The binder covers a surface built from helices and an adjoining loop, with a hydrophobic patch at its centre and charged side chains around the rim. This surface belongs to a DUF4219 domain-containing protein from the spider Araneus ventricosus, and the binder is a nanobody of 117 residues.

Target sequence: MEVNSSIPVLTQNNWNTWKRDMQVLLMHYGCWQFIIKTEPVDPDVGSTYKEKYDFQLRKDRTPTLIYTNISSELKSLISDTTDGAVAWKILKNHFEAMTREHG

Starting nanobody: QVQLQESGGGLVQPGGSLRLSCAASGSDISTYEVGWYRQAPGKQREPVAISFEGGRIAYAEPVKGRFTISRDNAQNKVYLQMNSLKPEDTAVYYCWLWDDDDDEQSWGQGTQVTVSS

Here is the predicted structure of the unmutated complex.
């Protein structure tokens, strides 16, 4: 897995660029599926033990990837969550609510 | 409402190629994130390739270097060129569109890709 590309750390001024870079990073690690929940959400009965284990690892890694790529002033927004989709929505609402207020 | 129609699936030998097409109607895809997911029998649906709004493209690791997503905004179509196909790529492939602002997803009915000798 090639992971030598870094993305900018999320600050107050780079949401749109960071969002797109993070989407690519999450796809690279097989984690994007944990941001946009699809049906079914969990591995099916046909999945092997290895596939189920790999799924859970990527699910747990997803919020970690988000958390480690945001500035320290923003980390408090998502410090209480262990779910990547929840973390993503908190950040999205934070930055995109400011857009709605400014019109 | 956006409607999505896939085509181009079929049976192919390992190492072969296929090109999937997705025609969108009901809305202009240029303002959406669009892509392809796949689902093998008994497995969960997983993302394969996404063309994000603004032109950034991402691939799932197992297909990187072998698959290429593209879109034709003028014809309102999304494509997936699949090269060097492996038995592991056998799945129903779904065209997918996501409105990030409304958190709404649209799906096609799917097209079967089978890679077998």
């Amino acid at each position: 897995m090639e992971v030598n590309s870094s993305i900018p750390v999320l600050t107050q001024n780079n949401w749109n660029t960071w969002k797109r870079d993070m989407q690519v990073l999450l796809m690279h690690y097989g984690c994007w599926q944990f941001i946009i929940k699809t049906e079914p959400v969990d591995p099916d009965v046909g999945s092997t033990y290895k596939e189920k284990y790999d799924f859970q690892l990527r699910k747990d890694r997803t919020p970690t990837l988000i958390y480690t790529n945001i500035s320290s002033e923003l980390k408090s927004l998502i410090s209480d969550t262990t779910d990547g989709a929840v973390a993503w929505k908190i950040l999205k609402n934070h930055f995109e609510a400011m857009t709605r207020e400014h019109g | 409402q956006v409607q999505l129609q896939e085509s181009g699936g079929g049976l192919v030998q390992p190492g072969g190629s296929l090109r999937l097409s997705c025609a969108a109607s009901g809305s202009d895809i240029s303002t959406y994130e669009v892509g392809w997911y796949r689902q093998a029998p008994g497995k969960q649906r997983e993302p394969v390739a996404i063309s994000f709004e603004g032109g950034r493209i991402a691939y799932a690791e197992p297909v990187k270097g072998r698959f290429t997503i593209s879109r034709d905004n003028a014809q309102n179509k999304v494509y997936l060129q699949m090269n060097s196909l492996k038995p592991e790529d056998t799945a129903v492939y779904y065209c997918w569109l996501w409105d990030d602002d409304d958190d709404e997803q649209s799906w096609g009915q799917g097209t079967q890709v089978t890679v077998s000798s």

Numbering runs sequentially along each chain and follows no antibody scheme. All structures and outcomes here are computed predictions, with nothing measured.

The target's central patch includes V24, M27 and W32 on helices and I36 in the loop. The starting nanobody lays its second complementarity-determining region, CDR2, across the helical part, beside target R20 and D21. Its CDR3 covers target I36 and reaches K89 and K92, while its framework meets target H28, Q33, T38, E51 and F55. Each mutant is compared with the working design, the best sequence up to that point.

## Mutant 1: D100Y

D100Y puts tyrosine in place of a CDR3 aspartate, and predicted affinity falls sharply. The aspartate lies against target K92, forming a salt bridge and a backbone hydrogen bond, though it also sits near the like charge of target E96. The mutant has no reliably modelled binding mode, so its contacts are unknown. The lost charge, the bulky ring or both may be responsible.

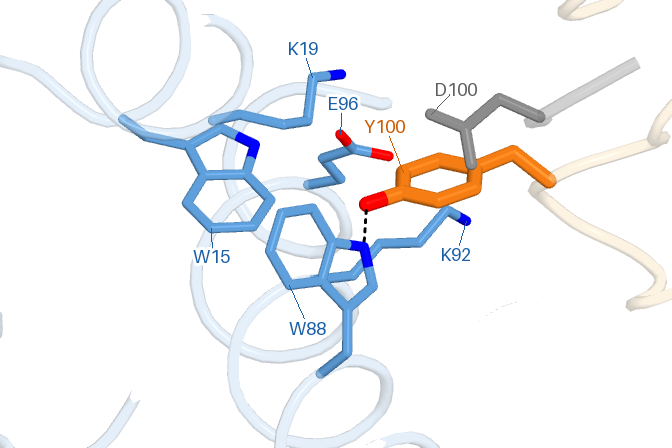
Close-up of D100Y, with the old side chain gray, the new one orange and target residues, including K19, K92 and E96, blue. In every panel, a dashed line is a polar contact in that particular model; some don't hold up in repeat predictions, and the text doesn't count them.

## Mutant 2: F52N

With F52N in CDR2, the nanobody ranks worse. The phenylalanine rests on target Q23 and W32, whereas the asparagine mutant cannot be placed on the target with confidence. A plausible reading is that the small polar amide gives up the ring's packing and supplies nothing in exchange.

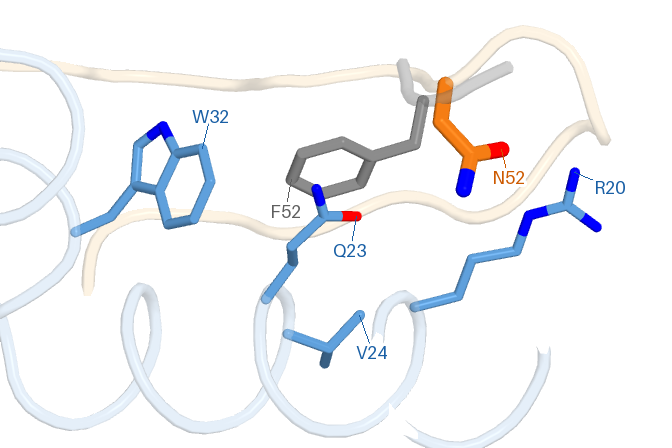
F52N, laid onto the earlier design's pose, with target R20, Q23, V24 and W32.

## Mutant 3: A58I

A58I enlarges a CDR2 side chain and is expected to give a much weaker binder. Alanine's methyl group sits against target V24 and M27, and no trustworthy pose emerges for isoleucine. Hydrophobic neighbours favor a larger hydrophobic residue only when there is room for it, and here there probably is none.

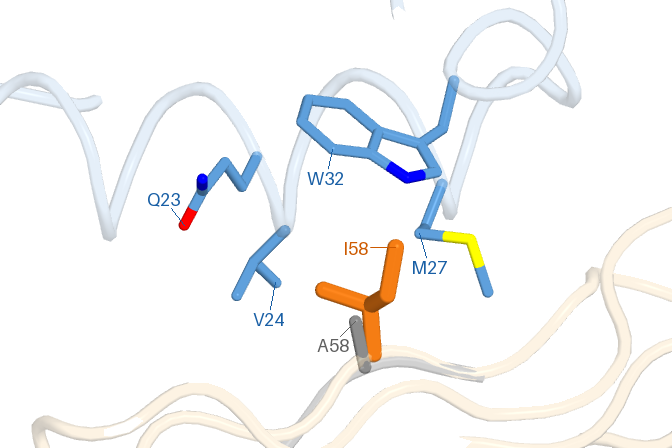
A58I, superimposed on the earlier design's pose, with target Q23, V24, M27 and W32.

## Mutant 4: A58G

A58G removes the same side chain, and predicted affinity rises. Glycine leaves target V24 and only grazes M27, and binder R56 also comes off V24. In return, binder F52 gains packing on target M27, and binder Q44 hydrogen-bonds to the backbone of target D42. Losing the methyl seems to let the nanobody settle into a better overall fit. A58G enters the working design.

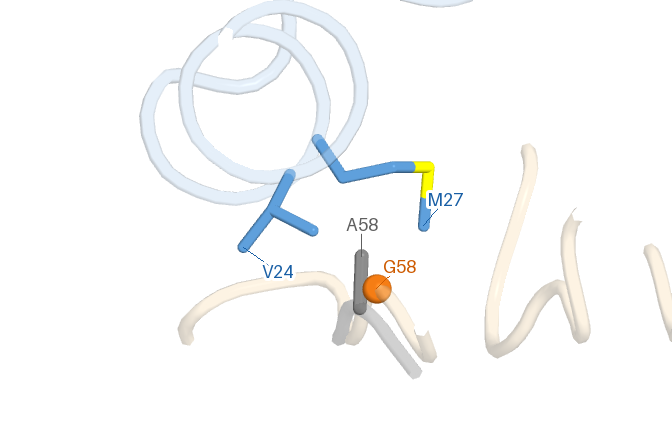
A58G beside target V24 and M27.

## Mutant 5: Y59N

Y59N, at the next CDR2 position, underperforms in silico. Tyrosine and asparagine both merely brush target M27 and H28, so the local contacts do not explain the result. Elsewhere, binder R56 returns to target V24 and binder Q44 loses its bond to the target D42 backbone, which may reflect a small shift of the whole nanobody.

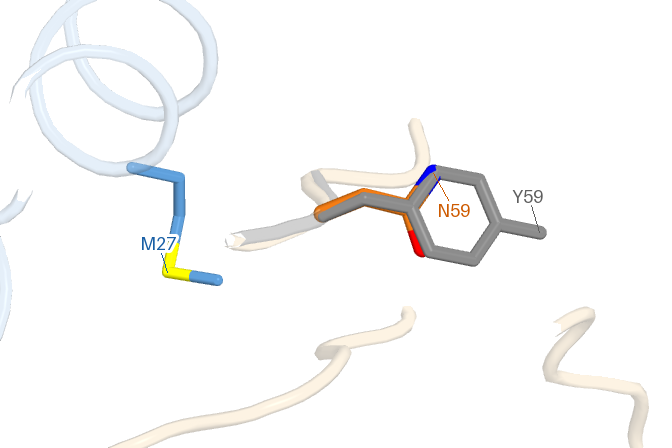
Y59N near target M27.

## Mutant 6: I50Y

The CDR2 change I50Y is predicted to diminish binding greatly. Isoleucine nestles against target M27 and W32 in the middle of the hydrophobic patch, and with tyrosine the complex is no longer modelled with confidence. The long, rigid ring and its hydroxyl probably do not fit this space.

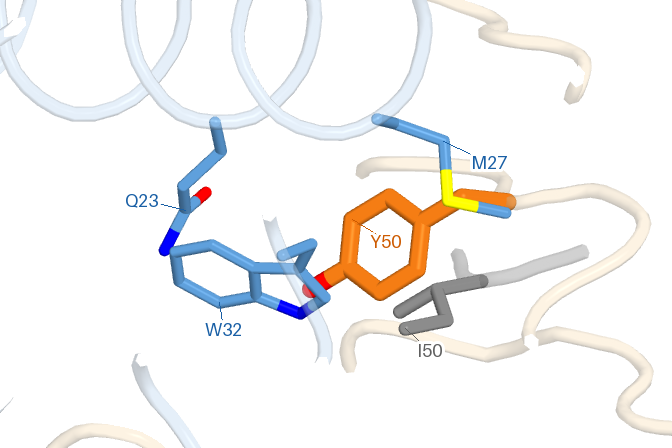
I50Y with target Q23, M27 and W32.

## Mutant 7: W98Y

W98Y exchanges one aromatic residue for another in CDR3, and the mutant ranks better. Tryptophan contacts target W32 and I36, while tyrosine keeps only I36. The contacts alone do not account for the gain, though the smaller ring may be easier to accommodate while still covering the isoleucine. The working design now carries A58G and W98Y.

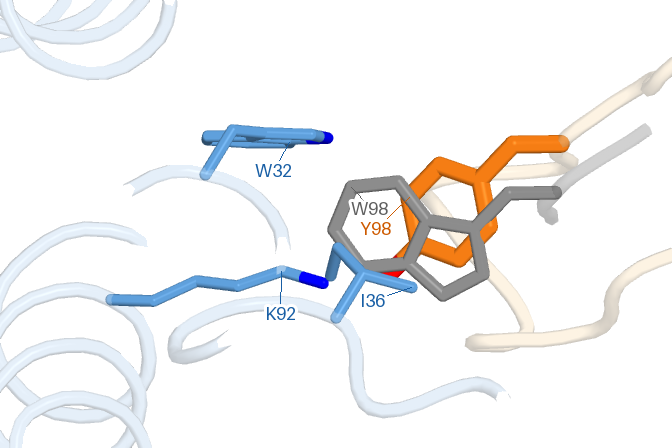
W98Y with target W32, I36 and K92.

## Mutant 8: D100E

Lengthening the CDR3 acid with D100E leaves predicted affinity about the same. In the current working design, aspartate forms salt bridges with target K19 and K92. Glutamate keeps the K19 bridge, trades the polar bonds to K92 for packing, and stays near target E96. Binder E33 loses its hydrogen bond to target Q23, and binder P47 leaves target W32 and Q33. An acid within reach of a lysine may be enough here. The change is not kept.

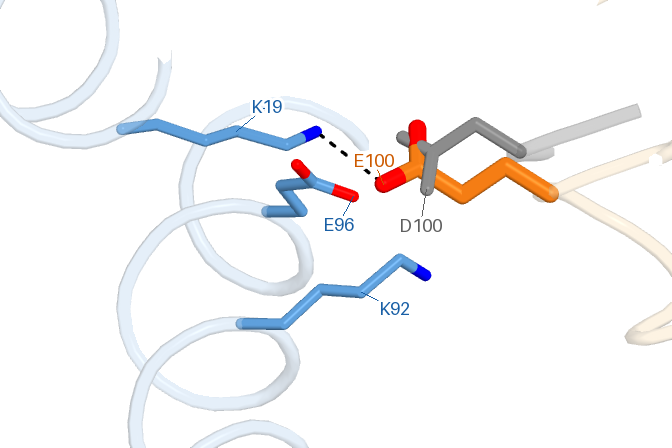
D100E among target K19, K92 and E96.

## Mutant 9: F52Y

F52Y adds just a hydroxyl to the CDR2 ring, and the mutant ranks far worse. Phenylalanine now lies against target Q23, M27 and W32, but the tyrosine version yields no dependable pose. The ring tip may point into a tight spot, where a hydroxyl would clash or be buried without a partner.

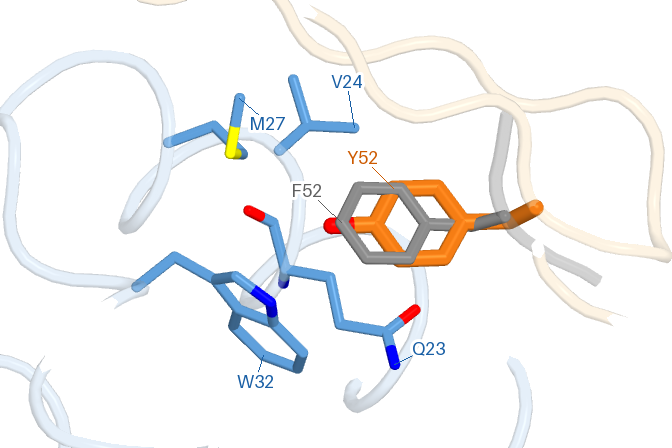
F52Y, laid onto the earlier design's pose, with target Q23, V24, M27 and W32.

## Mutant 10: Q105H

Q105H, late in CDR3, is expected to make a weaker binder. Glutamine lies along target I36 and hydrogen-bonds to the backbone of K37. Histidine does neither and rests on target T38, while binder E33 and P47 lose contact with target Q23 and W32, respectively. The flexible amide appears to reach the loop backbone in a way that the ring cannot.

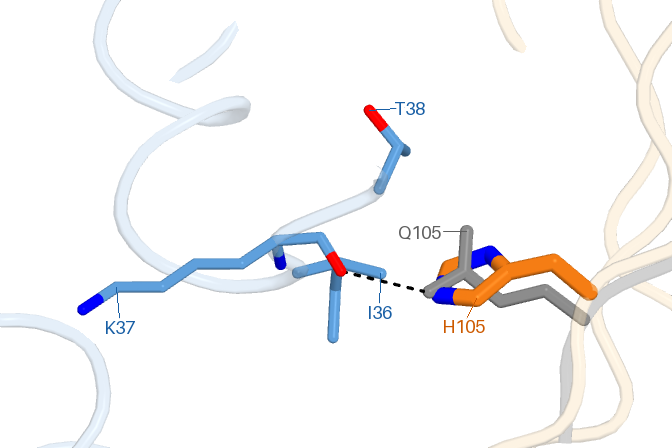
Q105H alongside target I36, K37 and T38.

## Mutant 11: I50V

I50V shortens the CDR2 isoleucine by one carbon, with no appreciable effect on the ranking. Valine holds on to target M27 but no longer reaches W32, and binder Q44 loses a hydrogen bond to target Q33. A compact, branched hydrophobic residue seems sufficient here. The working design retains isoleucine.

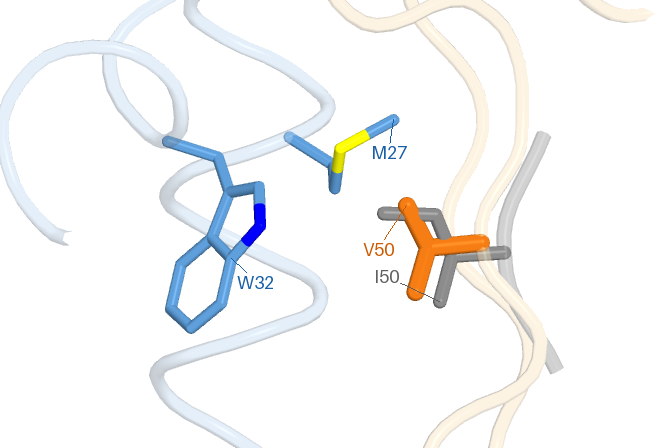
I50V with target M27 and W32.

## Mutant 12: Y59E

Y59E brings a negative charge into CDR2 and performs about equally in silico. Like tyrosine, glutamate only skims target M27 and H28. The ring is therefore apparently dispensable, although the contacts do not show why glutamate is tolerated when asparagine is not. Tyrosine stays.

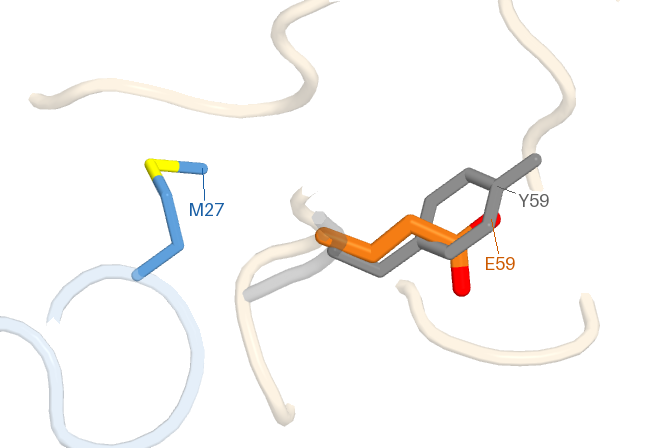
Y59E near target M27.

## Mutant 13: F52T

F52T replaces the CDR2 ring with a small branched side chain, and predicted affinity holds roughly steady. Threonine gives up target Q23, M27 and W32 and leans on R20. Binder E33 and E53 gain salt bridges to that arginine, binder I50 moves from target W32 to Q23, and binder Q44 loses its bond to target Q33. The new charge pairs plausibly repay the lost packing, a trade that asparagine may be unable to make. The working design keeps phenylalanine.

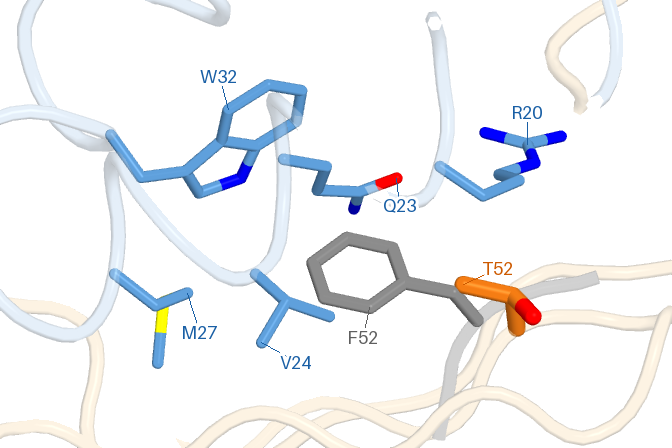
F52T with target R20, Q23, V24, M27 and W32.

## Mutant 14: Q105F

Q105F in CDR3 underperforms by a wide margin in silico. Glutamine's contacts are with target I36 and the K37 backbone, and the mutant's placement is too uncertain to read. A phenylalanine side chain cannot form that hydrogen bond. Together with the histidine result, this suggests that the site prefers a slender polar side chain to a ring.

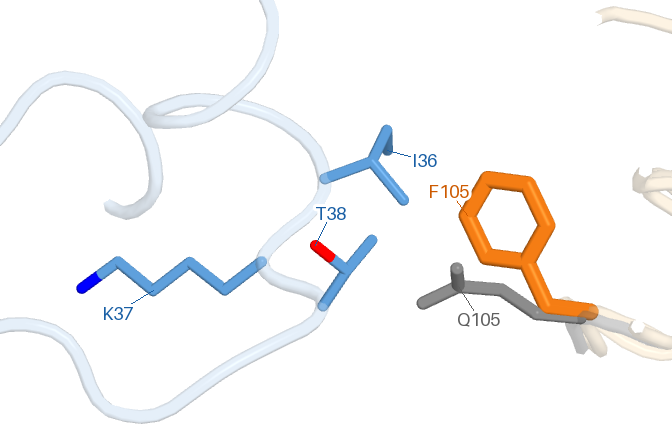
Q105F, superimposed on the earlier design's pose, with target I36, K37 and T38.

## Mutant 15: R56T

R56T in CDR2 is predicted to boost binding. Arginine lies across target R20 and V24 and forms a salt bridge with D21, whereas threonine touches only R20. In CDR3, W96 gains packing on target I36 and D100 on target K92, though D100 loses its bridge to target K19. Binder E33 and P47 also let go of target Q23 and W32, respectively. Removing a long, positive side chain from beside R20 may be worth more than the bridge it made. R56T joins A58G and W98Y in the working design.

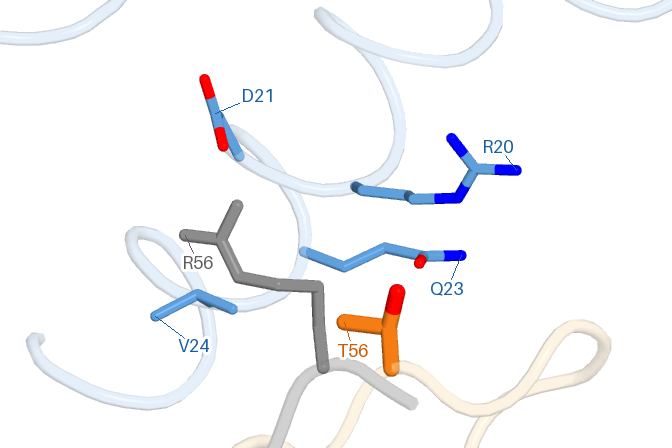
R56T with target R20, D21, Q23 and V24.

## Mutant 16: D100E

D100E, now made alongside R56T, again ranks about level with the working design. Aspartate's salt bridge is to target K92 and glutamate's is to target K19, while both rest against K92 and remain near E96. This supports the idea that either lysine can serve as the partner. Aspartate is retained.

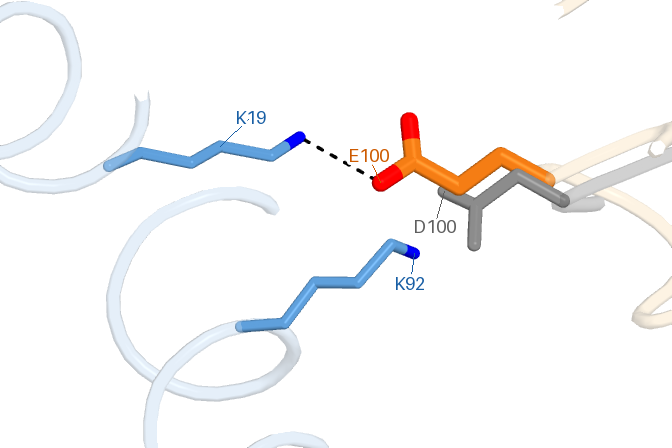
D100E with target K19 and K92.

## Mutant 17: T56D

With T56D in CDR2, predicted affinity falls. Aspartate keeps threonine's contact with target R20 and adds a salt bridge to it, but also comes close to the negative charge of target D21. Binder E33 regains its bond to target Q23, and binder D100 exchanges packing on target K92 for a bridge to K19. Because R20 and D21 are neighbours, either charge at binder position 56 probably meets repulsion along with attraction. Threonine stays.

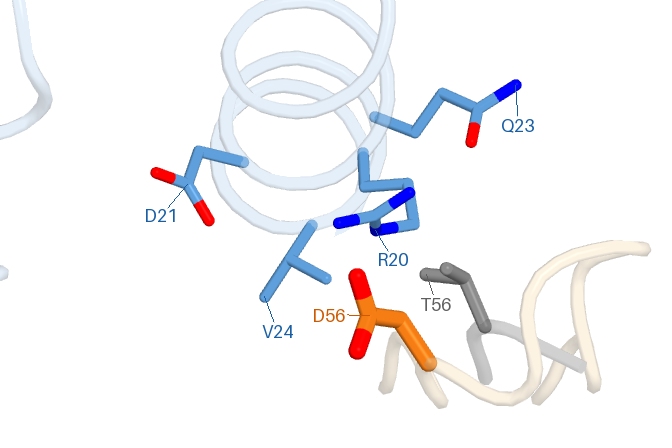
T56D with target R20, D21, Q23 and V24.

## Mutant 18: I50D

I50D places an acid in CDR2, and the result is expected to be a far weaker binder. Aspartate still touches target M27 and replaces the packing on W32 with a hydrogen bond. Binder E33, Q44 and P47 find new contacts with target W32, S47 and G30, respectively. Meanwhile Q44 loses the target D42 backbone, P47 loses target Q33, and binder Q105 comes off target I36. The new bonds probably cannot repay the cost of stripping water from a charge on a hydrophobic patch, and the change is dropped.

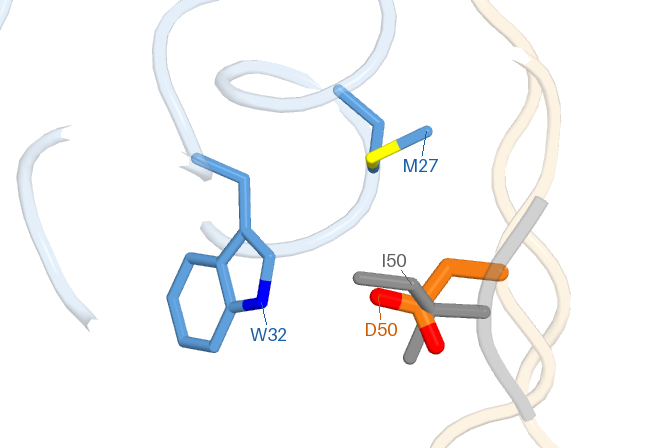
I50D with target M27 and W32.

## What the target asks of a binder

The best design overall combines R56T, A58G and W98Y. It ranks far better than the starting nanobody, and its interface is predicted with confidence.

Final nanobody: QVQLQESGGGLVQPGGSLRLSCAASGSDISTYEVGWYRQAPGKQREPVAISFEGGTIGYAEPVKGRFTISRDNAQNKVYLQMNSLKPEDTAVYYCWLYDDDDDEQSWGQGTQVTVSS

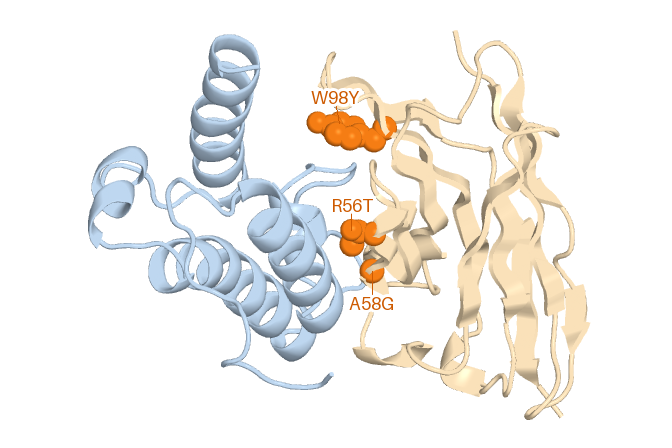
The whole final complex, with the target pale blue, the binder pale orange and the side chains that differ from the start as orange spheres.

At the centre, the predictions favor closely fitted hydrophobic cover for target M27, W32 and I36. Binder position 50 does best with isoleucine or valine, position 58 with glycine, and position 98 with tyrosine in preference to tryptophan. Phenylalanine suits position 52, although threonine matches it with a different set of contacts. Every retained change makes a residue smaller, which suggests that fit matters more than bulk on this surface.

At the rim, the predictions favor a small neutral residue at binder position 56, beside target R20 and D21, and an acid at position 100, within reach of target K92 or K19. Glutamine at position 105 supplies a hydrogen bond to the target K37 backbone. The final model also has binder Y37 and W107 on target T38, binder Q44 bonded to the target's loop backbone, and salt bridges from binder K43 and D103 to target E51 and K89, respectively. These positions are never varied, so their preferences remain untested.

The changes to avoid, by the same predictions, are tyrosine or aspartate at binder position 50, tyrosine or asparagine at 52, a charge at 56, added bulk at 58, asparagine at 59, and rings at 100 or 105.